# Side-chain edits in a minibinder against an Acinetobacter protein tyrosine phosphatase

The binder covers a surface made mostly of loops on a protein tyrosine phosphatase from Acinetobacter sp. ANC 4558, where basic and polar residues lie alongside aromatic and aliphatic ones. All structures and binding outcomes here are computed predictions, not measurements.

Target sequence: MLNDLRIALLLMSLSIFNIACADVHVERPIEWGTLIHKTNNFYRVSSSVYRSKQPSKEFIPLLKQHNIDIILNLRVSNKDKILFKDLPFQLKHVPIRTYAMSKENLLDVMKVIQDAHQQNKNVLIHCYHGSDRTGATIAMYRIIFENWSTENALHEMKTGGYGFHPIWSNLEKLFSPKNIKWIQQELSNPST

Starting binder, 64 residues: DDDDDDEDDDDIFEDIFLRAHEDFRDTGGSREDIVEIFRRRAREHGISDDDIEELLKALLRFLR

Backbone model:
Amino acid sequence: MLNDLRIALLLMSLSIFNIACADVHVERPIEWGTLIHKTNNFYRVSSSVYRSKQPSKEFIPLLKQHNIDIILNLRVSNKDKILFKDLPFQLKHVPIRTYAMSKENLLDVMKVIQDAHQQNKNVLIHCYHGSDRTGATIAMYRIIFENWSTENALHEMKTGGYGFHPIWSNLEKLFSPKNIKWIQQELSNPST
Amino acid sequence: DDDDDDEDDDDIFEDIFLRAHEDFRDTGGSREDIVEIFRRRAREHGISDDDIEELLKALLRFLR
Repeated sequence: MLNDLRIALLLMSLSIFNIACADVHVERPIEWGTLIHKTNNFYRVSSSVYRSKQPSKEFIPLLKQHNIDIILNLRVSNKDKILFKDLPFQLKHVPIRTYAMSKENLLDVMKVIQDAHQQNKNVLIHCYHGSDRTGATIAMYRIIFENWSTENALHEMKTGGYGFHPIWSNLEKLFSPKNIKWIQQELSNPST
Repeated sequence: DDDDDDEDDDDIFEDIFLRAHEDFRDTGGSREDIVEIFRRRAREHGISDDDIEELLKALLRFLR
């Protein structure tokens, strides 16, 4: 009896110790964006899709290093036009106000990504912080082109370390099954 | 040409609003406090009162 109690206590302490020592690291899922440069909020999302905050002049060498072909600007401001003057980037501009982002905005940016994918081109997507408009765009990209669940795509958007601002409650509402289906249908039916 | 006049209104307003909201959360201030902080900061950036009030109409739905 006493030896059995000592053995039971040892086994319980070993179980607790093994749990603590086996310590489950909550790592970022391997499929989430891979950090390239923290200060620029610059991540590789996939083999051909990248995300960042508004680029600066000092950021240009890093964009070249990663073979960026297309720069998709989501800001109303079109600073990219001056910043990248005479540089070999294709500039795309879909102006979005964060508080008024729409399913039509999401469709427009999905069309840019679809066209880039068909041409085997690398695309950088950015807004001001690289967090909210960019995050909603990447979440829809995950759903449409990578077949992620809405739950997982929104989880990456909100918690992936990109600086998402939770005040923008309108952004999650864009991800209804109806809106996603509409975007999928419109992408199969390119506009003229 | 131009540089940052386009940074301008939309991103500056959103950034001012985000900072005012963060101050509210940190201090436990009221909705009226956020609005006054936003107005003050927007005026300091030279934004007209008409533009301030128009943008507040759009942004107030995010306050609780």

At the start, binder helix 1 places D10 against target R97, D11 against R75 and R133, E14 against T98, and D15 against H129. Binder F17, L18 and H21, together with helix 3, cover target Y99 and the stretch from H165 to N170. Throughout, residues numbered 75 or higher belong to the target.

## 1. D6S and D10N

The D6S/D10N mutant is predicted to bind about as well as the starting design, which is retained. Binder position 6 has no stable contact either way. N10 trades the salt bridge with target R97 for a hydrogen bond and leaves V76, suggesting that a neutral polar partner can serve R97 here.

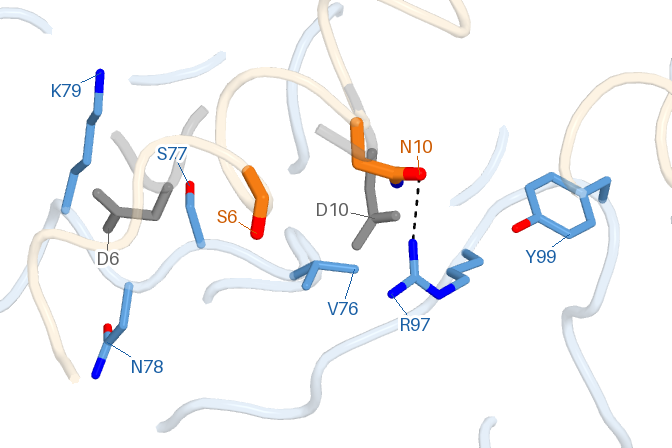
D10N and D6S near target V76, S77 and R97, with old side chains in gray, new ones in orange and target residues in blue. The close-ups each come from a single predicted structure, whose polar contacts are dashed; the text goes by what most predictions agree on, which may be fewer bonds.

## 2. D8E and E14S

Consider D8E with E14S: relative to the starting design, predicted affinity is sharply lowered. The mutant cannot be placed reliably on the target. Binder D8 has no lasting contact to lose, whereas E14 hydrogen-bonds to target T98, including its backbone, and lies against Y99 and W168. Serine is probably too short to do the same.

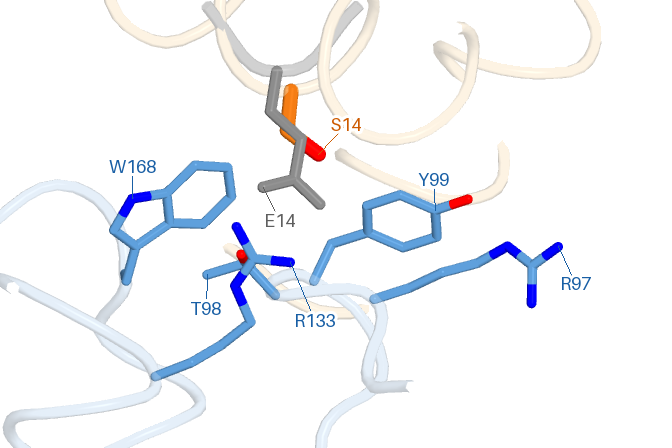
E14S with target R97, T98, Y99, R133 and W168.

## 3. D6S, D10N, E14D and D15E

The predicted affinity of the D6S/D10N/E14D/D15E mutant decreases, and its bound position is uncertain. Since D6S and D10N are tolerated together, suspicion falls on the other edits. Both preserve charge but alter reach, which may disturb the binder's hydrogen bonds to target T98 and H129.

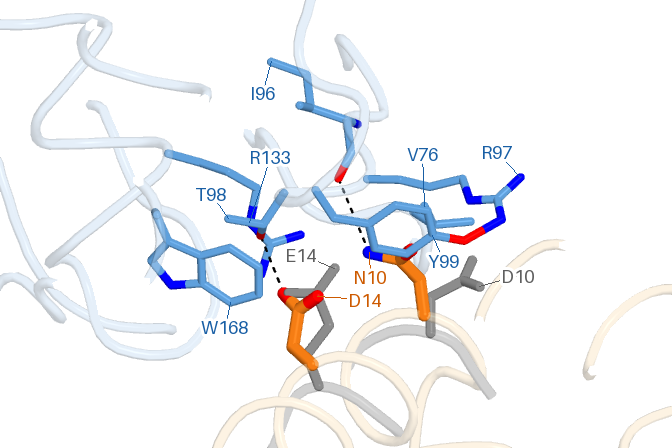
E14D and D10N beside target R97, T98, Y99 and W168.

## 4. D11K, E14D, L18I and E22D

The D11K/E14D/L18I/E22D mutant is expected to associate less readily than the starting design. No dependable complex emerges, so only the old contacts offer clues. D11K puts a positive charge where the binder pairs with target R75 and R133, and E14D shortens the partner of T98. Either could hurt, but neither is separated from the edits near target H165, L18I and E22D.

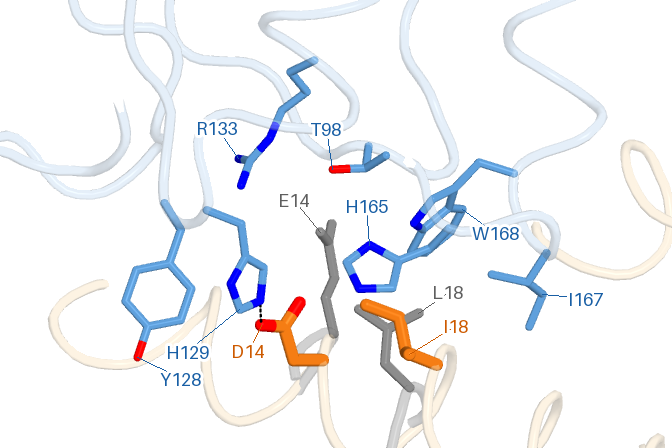
E14D and L18I among target T98, H129, H165 and W168.

## 5. L18I and D51R

Introduced into this binder, L18I and D51R are a predicted improvement for binding, and both are carried forward. Binder I18 rests on target H165 and W168, as leucine does. In helix 3, R51 replaces a noncontacting aspartate and approaches the like charge of target R97. Binder D15 gains packing against H129, while L55 loses Y99. Isoleucine's branching may fit better, but the contacts do not clearly explain the gain.

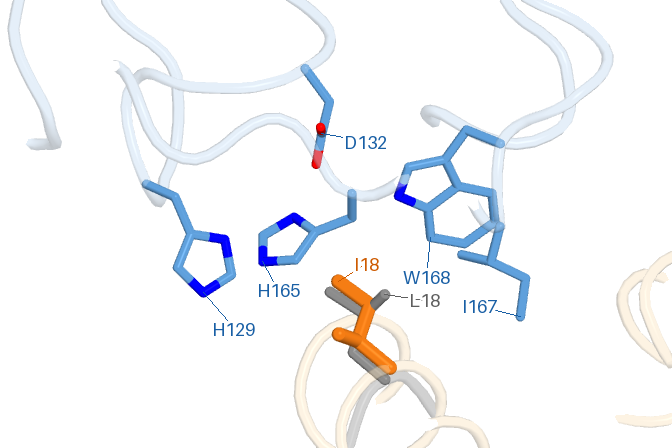
L18I with target H129, H165, I167 and W168.

## 6. D10N and F17N

Per the model, binding after D10N and F17N moves downward from the best design so far. Binder N10 gives up the salt bridge to target R97 and hydrogen-bonds to T98, while E14 loses the T98 backbone and Y99 and nears acidic D132. N17 keeps I167 and adds W168, but a polar amide probably suits these nonpolar neighbors less than a phenyl ring does.

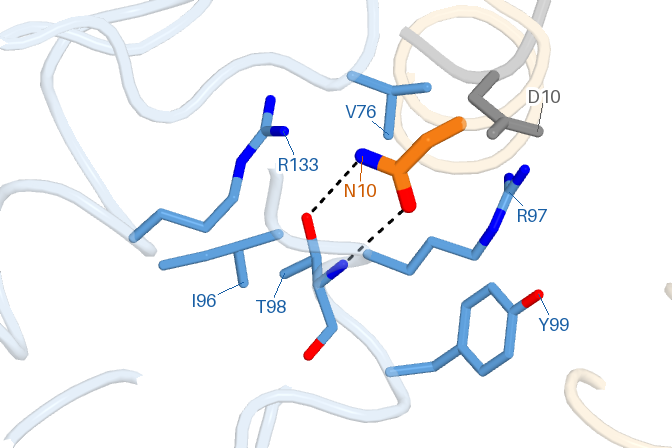
D10N beside target V76, R97, T98 and Y99.

## 7. E7F and E14T

The E7F/E14T mutant is predicted to bind worse than the best design so far. Binder F7 does not maintain the glutamate's contact with target V76 and S77. T14 still lies against Y99 and W168 but no longer hydrogen-bonds to T98, which suggests that packing alone is insufficient there, although both edits may contribute.

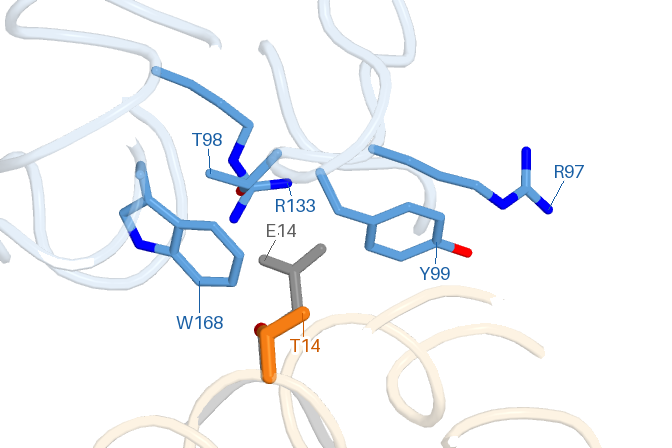
E14T with target T98, Y99, R133 and W168.

## 8. E7N and D15S

With E7N and D15S, computed affinity is lowered relative to the best design so far. Binder N7 loses target V76 and S77. S15 only grazes Y128 and H129, where aspartate sits against both and hydrogen-bonds to the histidine, and binder E14 slips off Y99. Each edit removes reach and negative charge beside a basic surface, a plausible cost.

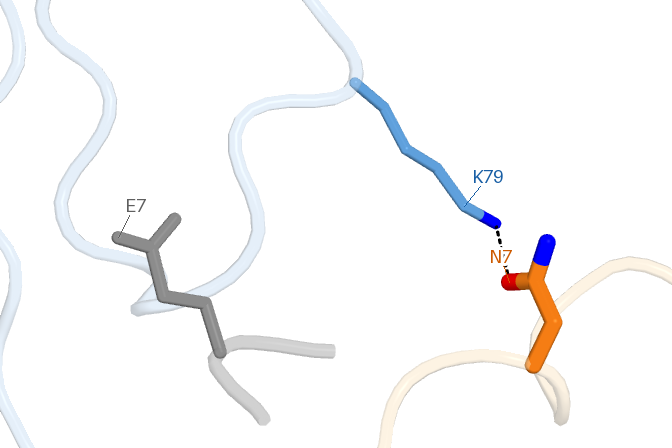
E7N and target K79, with the old binder superimposed on the new pose.

## 9. H21Y, S30P, A58F and F62L

The modeled affinity of the H21Y/S30P/A58F/F62L mutant increases, making it the best design so far. Binder Y21 extends from target I167 to P166, and F58 from Y99 to A100. L62 leaves Y99 but keeps I167, W168 and N170, and its backbone hydrogen-bonds to S169. Loop position 30 remains off the interface.

Elsewhere, binder D10, F17 and L55 gain contact with Y99, while some contacts with target R75 and S77 lapse. Broader nonpolar coverage may explain the gain, though no single edit can be credited.

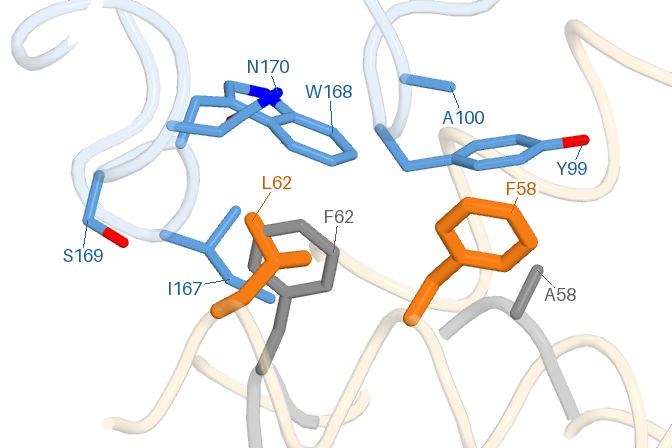
F62L and A58F against target Y99, A100 and I167 through N170.

## 10. E7D, F13L, E14V and F17Y

Together, E7D, F13L, E14V and F17Y are a large setback for predicted binding. The binder shifts on the target. V14 touches Y99 and W168 but cannot supply the glutamate's hydrogen bond to T98 or salt bridge to R133, a likely source of the loss. Y17 keeps only I167, losing Y99 and W168, and L13 loses a marginal contact with Y99. Closer contact between binder D7 and target V76 and S77 does not compensate.

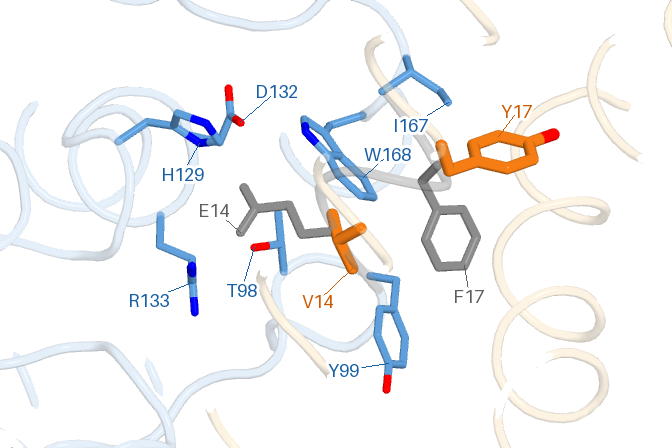
E14V and F17Y with target T98, Y99, R133, I167 and W168.

## 11. F17L, E22T, R25Q and L62I

After F17L, E22T, R25Q and L62I, modeled binding falls below that of the best design so far. Binder L17 retains target W168 but loses Y99 and I167, and T22 and Q25 give up glancing contacts with H165 and P166. I62 preserves the leucine's contacts and adds Y99, so reduced coverage at position 17 seems the likelier cause. Binder D10 also loses its hydrogen bond to Y99.

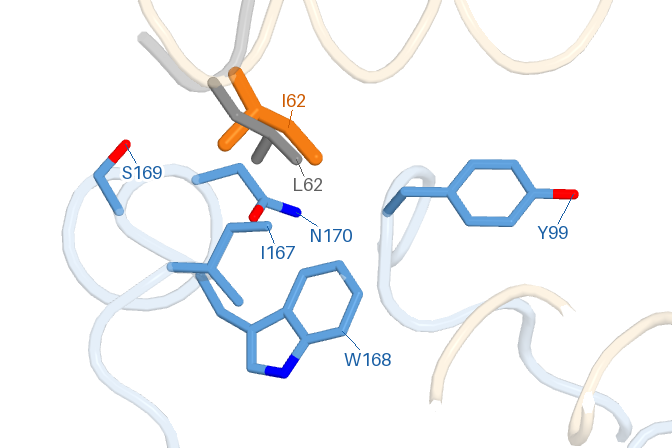
L62I beside target Y99, I167, W168, S169 and N170.

## 12. E14S, E22R, T27E and F58I

The E14S/E22R/T27E/F58I mutant is expected to bind worse than the best design so far. Binder S14 keeps target W168 but loses T98 and R133. I58 meets Y99 without reaching A100, and nearby L55 leaves Y99. Neither R22 nor E27 engages the target. Lost polar bonds and thinner packing from helix 3 may both matter.

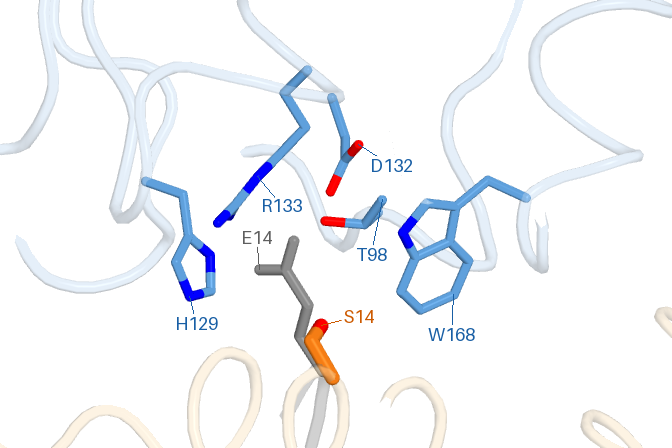
E14S with target T98, H129, D132, R133 and W168.

## 13. D10N and F17W

Consider D10N with F17W: predicted affinity is lowered relative to the best design so far. Binder N10 exchanges the salt bridge to target R97 for a hydrogen bond, and both edited residues lose Y99. Binder Y21, F58 and L62 also lose P166, A100 and I167, respectively, although E14 and L59 gain Y99. The bulky indole may be displacing its neighbors.

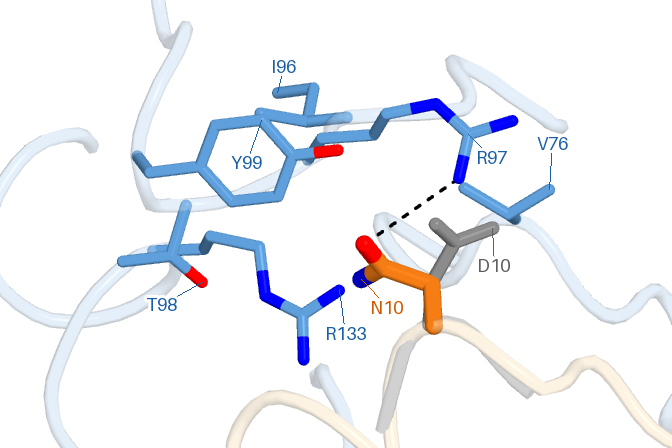
D10N near target V76, R97, T98 and Y99.

## 14. D9L and F17M

The computed affinity of the D9L/F17M mutant increases, and both edits are carried forward. Binder position 9 has no stable target contact before or after. M17 releases I167 but holds Y99 and W168, and binder E14 regains Y99, while D10 loses its bond to Y99 and F58 leaves A100. Flexible methionine may settle well against the aromatic rings, though an indirect effect of L9 on the helix is also possible.

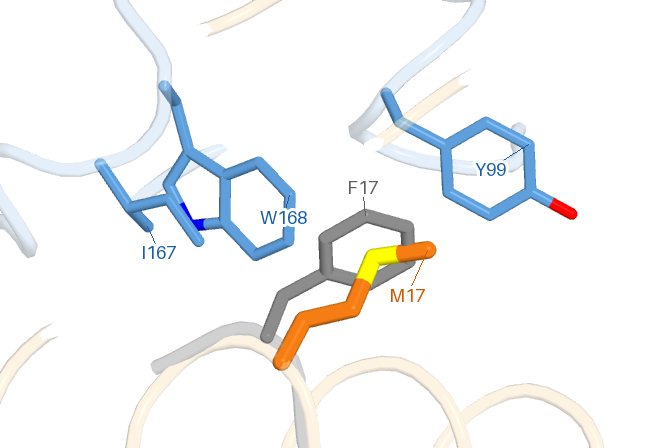
F17M with target Y99, I167 and W168.

## 15. F13Y and H45Y

Introduced into this binder, F13Y and H45Y are roughly neutral for predicted binding, and neither is kept. Position 13 in helix 1 and position 45 in helix 2 have no persistent contact with the target in either form, consistent with the lack of effect.

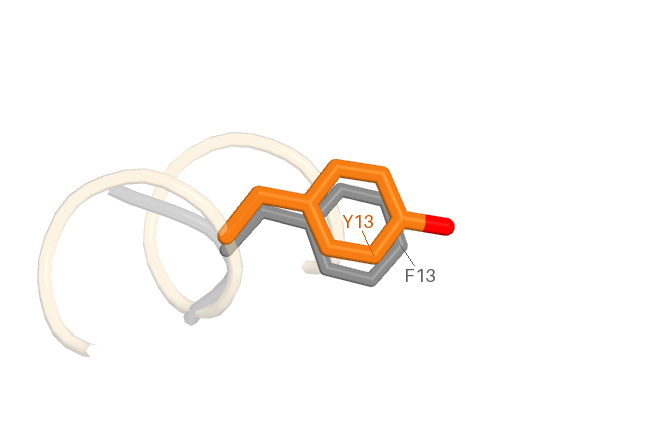
F13Y, with no target residue near enough to be drawn.

## 16. E7D and L62N

Per the model, binding after E7D and L62N drops far below that of the best design so far. Binder D7 still hydrogen-bonds to target S77, now through its backbone. N62 loses I167, W168 and the backbone bond to S169, and merely brushes S169 and N170. Replacing a hydrophobic contact with an amide of similar size probably accounts for much of the drop.

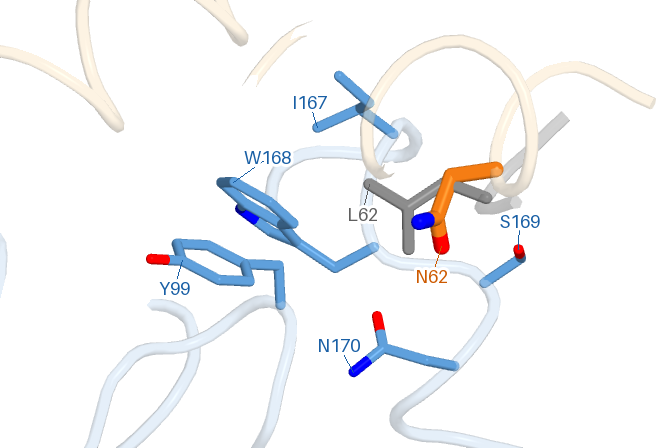
L62N beside target Y99 and I167 through N170.

## The best design and what the target favors

Mutant 14 is the best overall and is predicted to bind far better than the start, with a confidently modeled interface. It carries D9L, F17M, L18I, H21Y, S30P, D51R, A58F and F62L.

Final binder: DDDDDDEDLDDIFEDIMIRAYEDFRDTGGPREDIVEIFRRRAREHGISDDRIEELLKFLLRLLR

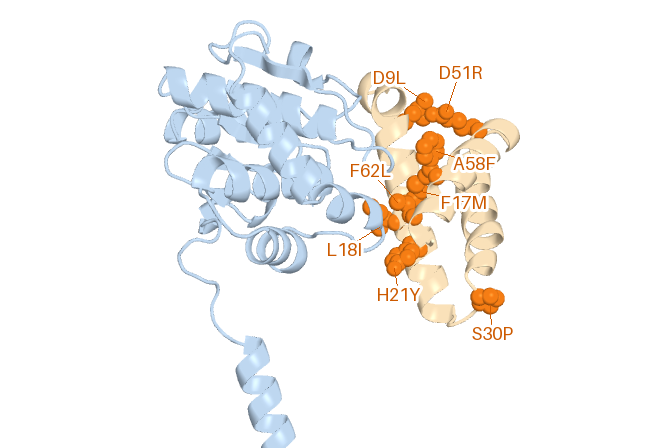
The final complex, with the target in pale blue, the binder in pale orange and side chains that differ from the start as orange spheres.

The predictions favor an acidic start to helix 1, with binder D8, D10 and D11 facing target R75, K79, R97 and R133, and with E7 and D15 hydrogen-bonding to S77 and H129. Glutamate at position 14 appears central, since it reaches T98 and R133 while lying against Y99 and W168. Every mutant with serine, aspartate, threonine or valine there fares worse, though each carries other edits. Asparagine at position 10 is tolerated in one setting but shows no advantage.

Over target Y99 and H165 through W168, the predictions favor largely nonpolar side chains: methionine at binder position 17, isoleucine at 18, tyrosine at 21, phenylalanine at 58 and leucine at 62, supported by L55 and L59. These preferences come from combined edits, so individual contributions remain inferred. On the same basis, the predictions argue against shortening E14, reversing the charge of D11, placing asparagine at 17 or 62, or using a side chain at 17 that gives up target Y99.